Engineer: The target is a transcriptional repressor from an Anaerolineae bacterium.

Target sequence: MTMTFQQQARDAIRDSGGRITPQREILFDLLAHVENDIDADALFRLAAQQDPNISLPTVYRTLNTLEDADVIAAQYVSTDHERKVYRVNNRKNVFHFTCRRCGKVTPVTSKLVDQLRRELGSQIGADVVTLCMCAGGLCEDCRKEESGL

Starting minibinder: SDGLTPRQRARLRRLARYAVEHLPRPEDEDPVAKEEFKENILRNHAIRGAKARQFLRYLAEELAAQ

The predicted pose of the binder on its target:
């Protein structure tokens, strides 16, 4: 029997001593259904559309609890690693491409990430769990615009 | 002049304004809750070192301007 993300999130909140509130259920459902990674501000804005009384401190506390429990994973995007985004922890090797012209953020993956992770781990005798990478350039649409297609 | 770019400073200022908008209300002015919120915002935006000091400075300025 496979537990849903929402059940795992509830368990994490209860284990931390927190309560399951309607506001937190909104956050769980949003996290479960986003196709791309999401930052805390975007999550708050979507949640506030459903419940205007949700507070930003509640969003931060919830994300921290879920991250600490490994129910969601954090990743850093942008060239200076200043933007923190979250996703349901599914162990995909997902990184982000940012278009320097339009700002579109596109998730990307590569089978080479697992190989790199293992190689670095072997080199230093460590269990490498996190690998942070950034990609930038022109997305397909902006590339076509510059080419006149 | 302090190692932060204009873009970084602008982001920290915007975040400080955003934090002031969403800090716990006066009826809930628990000092512990306020400090927890500051720590959580720094963590959720990966702000450390000189950036954290500048963010807190902007936050103080925004609170004083109210």
């Amino acid at each position: 029997m496979t537990m849903t993300f929402q059940q795992q999130a509830r368990d994490a909140i209860r284990d931390s001593g927190g309560r399951i509130t309607p506001q937190r259920e909104i956050l769980f459902d949003l996290l479960a259904h986003v196709e791309n990674d999401i930052d805390a501000d975007a999550l708050f804005r979507l949640a506030a559309q459903q419940d205007p009384n949700i507070s930003l401190p509640t969003v931060y506390r919830t994300l921290n609890t879920l991250e600490d429990a490994d129910v969601i994973a954090a990743q850093y995007v942008s060239t200076d690693h200043e933007r923190k985004v979250y996703r349901v922890n599914n162990r995909k090797n997902v990184f982000h491409f940012t278009c320097r012209r339009c700002g579109k953020v596109t998730p990307v993956t590569s089978k080479l990430v697992d190989q790199l992770r293992r190689e670095l781990g072997s080199q230093i005798g460590a269990d490498v769990v996190t690998l942070c990478m950034c990609a930038g350039g022109l997305c397909e649409d902006c590339r076509k615009e510059e080419s006149g297609l | 002049s302090d190692g932060l770019t204009p873009r970084q400073r602008a982001r920290l200022r915007r975040l400080a304004r955003y934090a002031v908008e969403h800090l716990p209300r006066p009826e809930d002015e628990d000092p512990v809750a306020k400090e927890e919120f500051k720590e959580n915002i720094l963590r959720n935006h990966a702000i450390r070192g000189a950036k954290a000091r500048q963010f807190l400075r902007y936050l103080a300025e925004e609170l004083a301007a109210q």

Analyst: Every structure and binding outcome here is a computed prediction, not a measurement.

Engineer: The first trial is Leu42 to Met, in the binder's second helix, where the leucine makes no lasting target contact. Good idea or bad idea?

Analyst: Neither, really. Predicted binding holds steady. Methionine doesn't engage the target either, so the starting design stays.

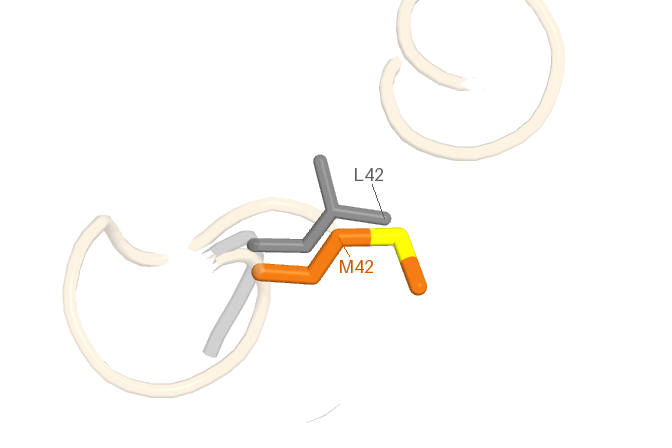
Leu42 to Met, old side chain gray and new orange; target residues, blue in the close-ups, are too distant to appear here. Throughout, dashed lines are the polar contacts of just the one model drawn; the description keeps to bonds found in a majority of the models.

Engineer: Next are Arg11 to His, Glu36 to Lys and Ile41 to Val. Arg11 grazes the target's Glu82, Glu36 packs and forms a salt bridge with its Arg61, and Ile41 rests on its Tyr60. Is this variant predicted to bind more strongly?

Analyst: No, it appears to bind more weakly, with no reliable bound structure. Lys36 would put a positive charge near the target's Arg61, a plausible cause, but the three effects can't be separated.

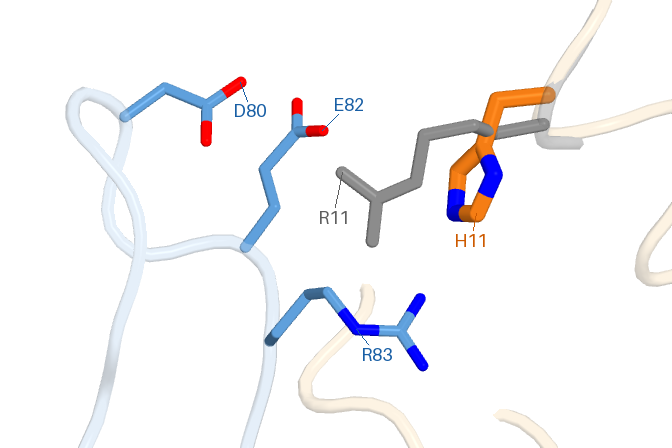
Arg11 to His, overlaid on the earlier pose, with target Asp80, Glu82 and Arg83.

Engineer: What's your verdict on Glu36 to Asn alone, at that salt bridge to the target's Arg61?

Analyst: A predicted hindrance, and the binder's placement becomes uncertain. Asparagine is shorter and neutral, so it probably can't replace the attraction between opposite charges.

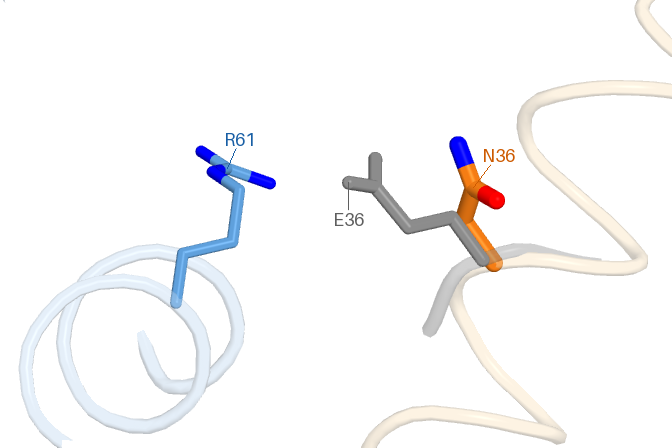
Glu36 to Asn, overlaid on the earlier pose, with target Arg61.

Engineer: Would you expect Glu36 to His, facing the same target arginine, to help?

Analyst: No, it should hinder engagement. Again no dependable complex emerges. Histidine can hydrogen-bond, but it too lacks the negative charge that seems to matter here.

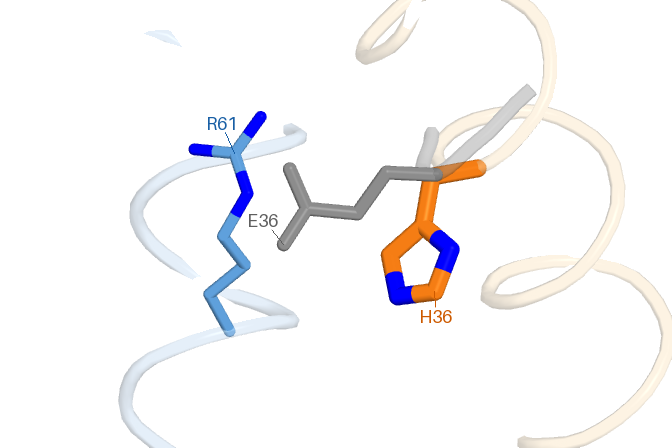
Glu36 to His, with target Arg61.

Engineer: Lys51, in the binder's third helix, forms a salt bridge with the target's Glu82. Can Lys51 to Pro out-bind the best design so far?

Analyst: No, it ties in the predictions. The bridge disappears, as does the packing of binder His45 on target Tyr60, which suggests neither is essential.

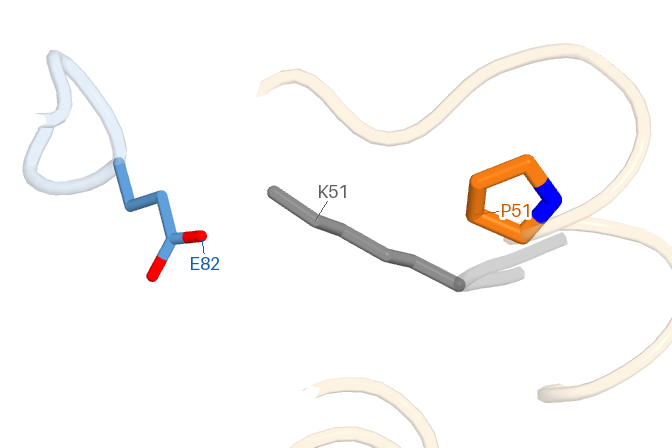
Lys51 to Pro, with target Glu82.

Engineer: Does Lys51 to Arg, at that same bridge, reduce affinity?

Analyst: No, predicted affinity stays about where it is. Arginine keeps the charge yet only brushes the target's Glu82, and binder His45 again loses its packing. Position 51 looks tolerant.

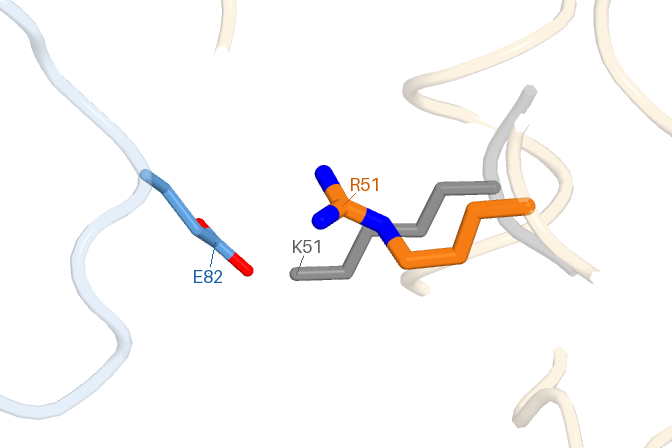
Lys51 to Arg, with target Glu82.

Engineer: Gly3 sits in the binder's opening loop, without steady target contact. Gly3 to Asn: good idea or bad?

Analyst: Neither. Modelled binding is much the same, probably because asparagine stays clear of the target too.

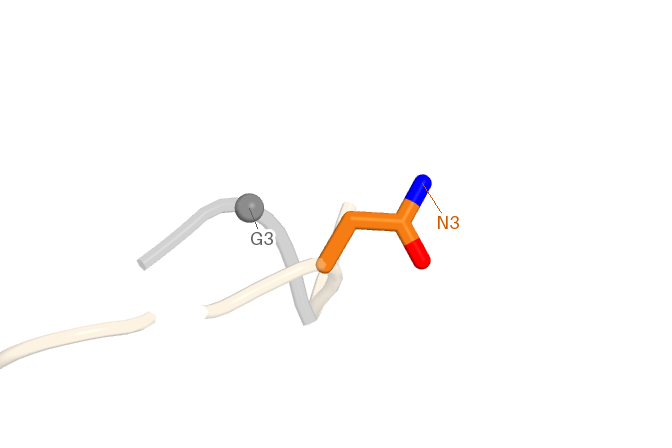
Gly3 to Asn, with no target residue close enough to draw.

Engineer: Back at the partner of the target's Arg61, is Glu36 to Pro predicted to bind more strongly?

Analyst: No, more weakly, and without a trustworthy binding position. Proline may disturb the second helix, but lost negative charge is the explanation that fits every replacement here.

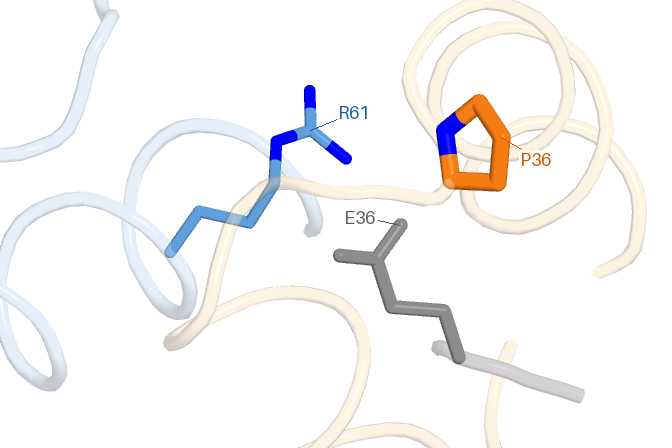
Glu36 to Pro, overlaid on the earlier pose, with target Arg61.

Engineer: Lys38, also in the binder's second helix, has no regular target contact. Is Lys38 to Val a help, a hindrance or neither?

Analyst: A large predicted help, and this becomes the best design so far. Valine makes no steady contact itself, but the binder's loop between the first two helices gains some. Its Arg25 hydrogen-bonds to the backbone of target Asn53, while its Glu29 packs on target Thr21 and bonds to the backbone of target Gln23. Meanwhile, binder Arg43 loses a backbone hydrogen bond to target Lys84, and binder His45 stops packing on target Tyr60. Valine may change how the loop settles, though the contacts don't show how.

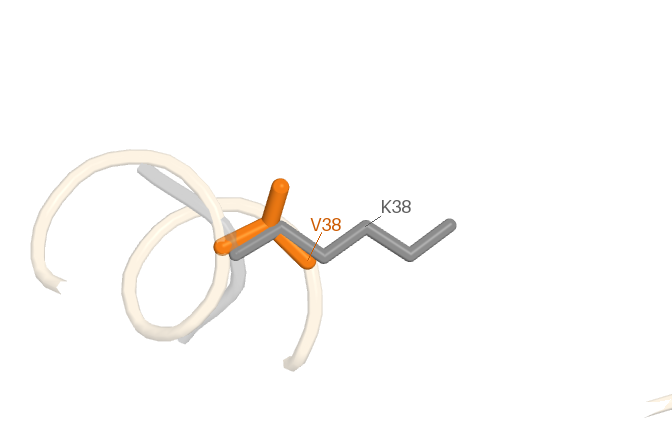
Lys38 to Val, with no target residue near enough to show.

Engineer: With Val38 carried forward, Pro24 in that loop packs against the target's Pro57. Would you expect Pro24 to His to help?

Analyst: No, it should hinder engagement severely, and no convincing complex is predicted. Proline restricts the backbone and offers a compact nonpolar ring. A larger, polar histidine probably sacrifices both loop shape and fit.

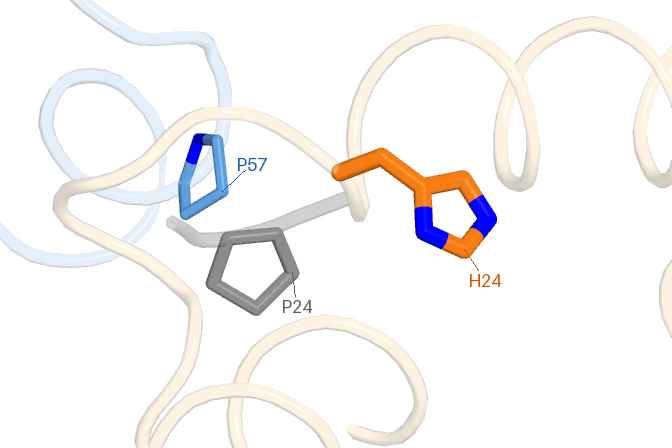
Pro24 to His, overlaid on the earlier pose, with target Pro57.

Engineer: Now Leu23 to Ile, Glu29 to Arg and Pro31 to Ala, all in that loop. Leu23 skims the target's Pro57, Glu29 packs and hydrogen-bonds with its Thr21 and Gln23, and Pro31 makes a backbone hydrogen bond with its Arg61. Can this variant out-bind the best design so far?

Analyst: No, it's predicted to fall far short. Ile23 has no steady contact, Ala31 only grazes target Arg61, and Arg29 trades the glutamate's contacts for a spot near the like-charged target Arg19. The binder's Arg25, Asp30 and Arg43 lose hydrogen bonds too. Repulsion and a looser loop are plausible causes, but no single mutation can be blamed.

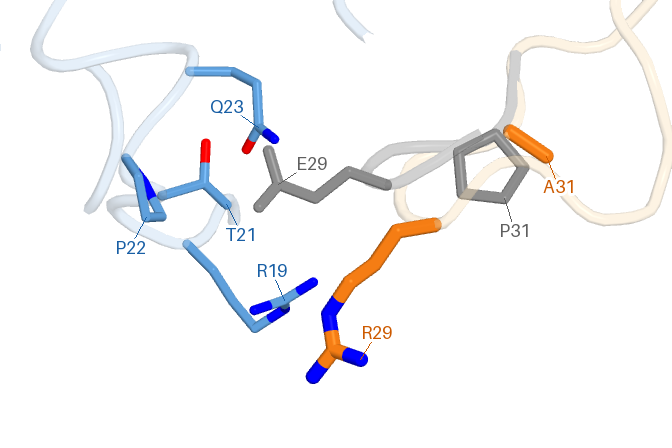
Glu29 to Arg and Pro31 to Ala, with target Arg19, Thr21, Pro22 and Gln23.

Engineer: The binder's Ala33 lies in the loop, in slight contact with the target's Arg61. Does Ala33 to Glu reduce affinity?

Analyst: No, predicted affinity is essentially unchanged, so it isn't kept. The glutamate forms no salt bridge, and binder Arg43 loses its backbone bond to target Tyr76. An opposite charge nearby apparently needs the right geometry to help.

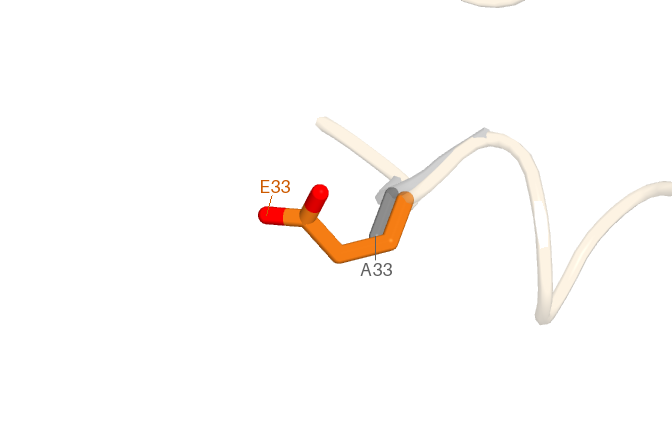
Ala33 to Glu, with no target residue within drawing range.

Engineer: Take Asn40 to Ser, Ile41 to Met and Leu42 to Met, in the second helix. Asn40 and Ile41 pack on the target's Tyr60, Asn40 also hydrogen-bonds to its Asn64, and Leu42 has no steady contact. Good idea or bad?

Analyst: Good idea. Predicted affinity rises, and all three join Val38 in the best design so far. Ser40 and Met41 keep the same partners, Met42 stays out of contact, and binder Asp30 loses a backbone bond to target Thr58. The contacts don't explain the gain. A small serine and flexible methionine may fit the tyrosine better, but neither is tested alone, and Met42 by itself was neutral in the starting design.

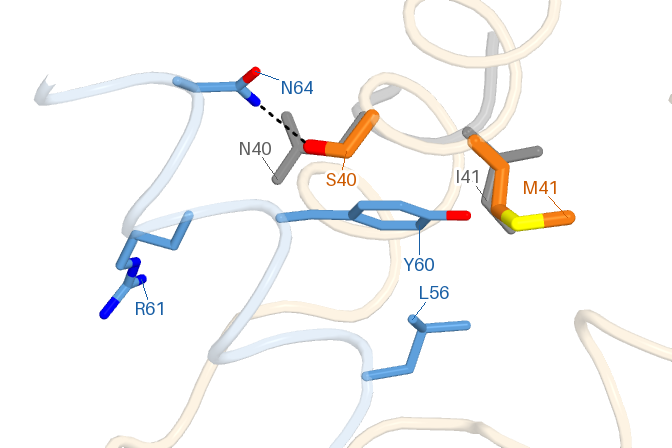
Asn40 to Ser and Ile41 to Met, with target Leu56, Tyr60, Arg61 and Asn64.

Engineer: Next come Arg11 to Lys, Val32 to Tyr and Asn44 to Trp. Arg11 now packs, hydrogen-bonds and forms a salt bridge with the target's Glu82. Val32 lies against its Pro57 and Arg61, and Asn44 against its Tyr60. Is stronger binding predicted?

Analyst: No, it appears far weaker, with no reliable placement. The big aromatic rings may crowd the interface, and lysine may not reproduce arginine's bonding. Their shares are unknown.

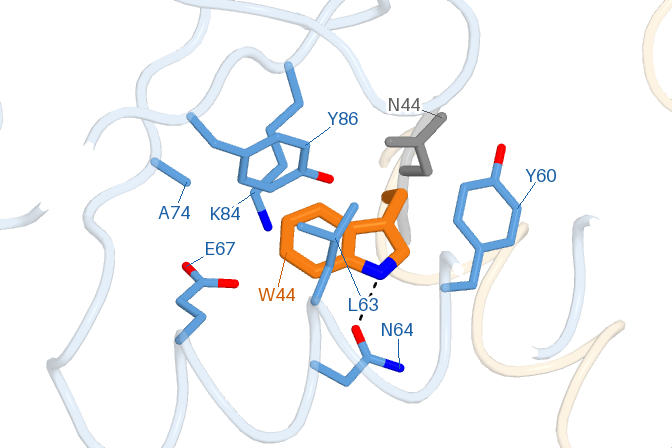
Asn44 to Trp, with nearby target residues including Tyr60, Asn64 and Tyr86.

Engineer: Glu29 packs on the target's Thr21 and Gln23, hydrogen-bonds to that threonine and makes a backbone bond with its Arg19. Your verdict on Glu29 to Ser?

Analyst: Neither help nor hindrance in the predictions, so Glu29 stays. Serine makes just a hydrogen bond to target Gln23, suggesting that a small polar residue suffices.

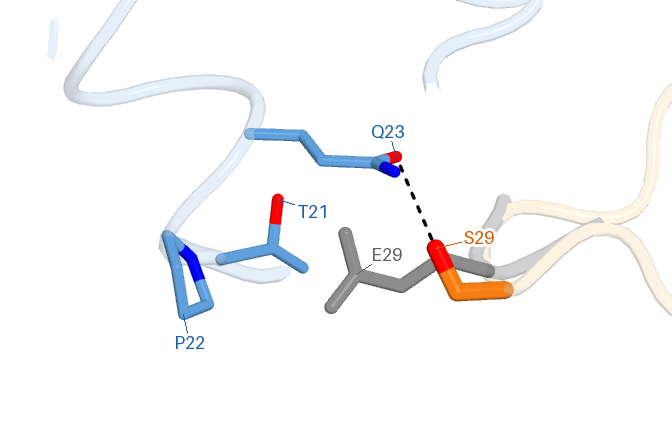
Glu29 to Ser, with target Thr21, Pro22 and Gln23.

Engineer: Would you expect Asp30 to Glu, Phe37 to Leu and His45 to Arg to help? Asp30 forms salt bridges with the target's Arg24 and Arg61 and packs on its Thr58. Phe37 covers its Leu56, Pro57 and Tyr60, while His45 brushes its Asp41, Tyr60 and Glu82.

Analyst: No, they should hinder engagement greatly. Glu30 keeps the bridges but packs on target Arg61 instead of Thr58, Leu37 misses target Leu56, and binder Glu29 loses its bond to target Arg19. Arg45 does gain a salt bridge with target Asp41. Poorer packing may outweigh that, though the mutations aren't separated.

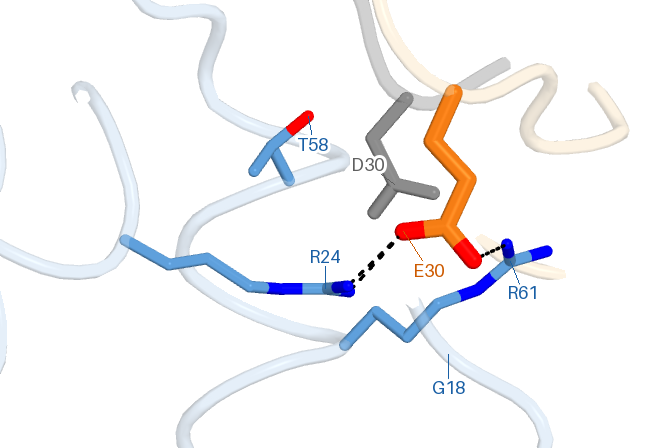
Asp30 to Glu, with target Gly18, Arg24, Thr58 and Arg61.

Engineer: Consider His22 to Phe, Val32 to Arg and Phe37 to Gln. His22 packs on the target's Phe44 and Leu56, Val32 on its Pro57 and Arg61, and Phe37 on its Leu56, Pro57 and Tyr60. Can this out-bind the best design so far?

Analyst: No, it falls far short in the predictions, leaving no credible bound arrangement. Glutamine would put a polar group on a hydrophobic patch, and Arg32 could repel target Arg61. Either might contribute, as might Phe22.

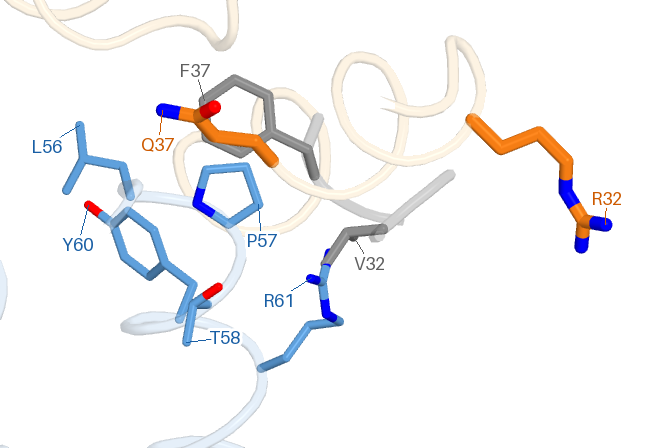
Phe37 to Gln and Val32 to Arg, with target Leu56, Pro57, Thr58, Tyr60 and Arg61.

Engineer: Which design is best overall?

Analyst: The one carrying Lys38 to Val, Asn40 to Ser, Ile41 to Met and Leu42 to Met. It has a confidently modelled interface and far better predicted binding than the start.

Final sequence: SDGLTPRQRARLRRLARYAVEHLPRPEDEDPVAKEEFVESMMRNHAIRGAKARQFLRYLAEELAAQ

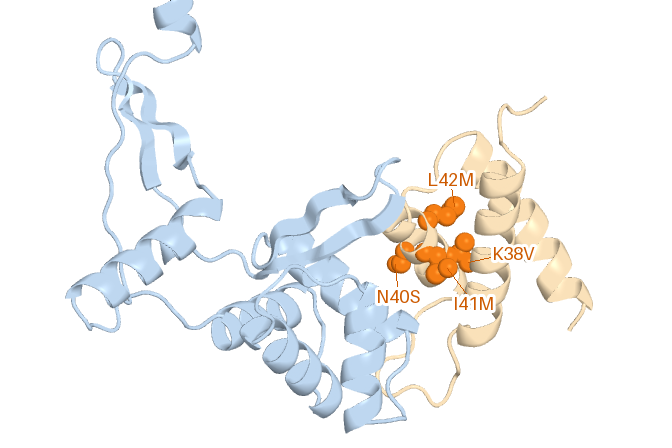
The final complex, target pale blue and binder pale orange, with changed side chains as orange spheres.

Engineer: So what does this target want?

Analyst: The predictions favor covering its Leu56, Pro57 and Tyr60 with nonpolar side chains, here the binder's Pro24, Val32, Phe37 and Met41, flanked by Tyr18 and His22 and the small polar Ser40. They favor acidic residues facing its Arg61 and Arg24, supplied by binder Glu36 and Asp30. Binder Arg43 pairs with target Glu67 and Asp68, and binder Arg11 with target Glu82, though neither is tested alone.

On the binder, the firmest predicted preferences are glutamate at 36, proline at 24 and valine over lysine at 38, even without direct contact there. Positions 3, 33, 42 and 51 tolerate the changes tried, and 29 accepts serine. Avoid losing the charge at 36. On the weaker evidence of combined mutations, also avoid positive charges near the target's arginines, bulky rings at 32 and 44, and smaller or polar residues at 37.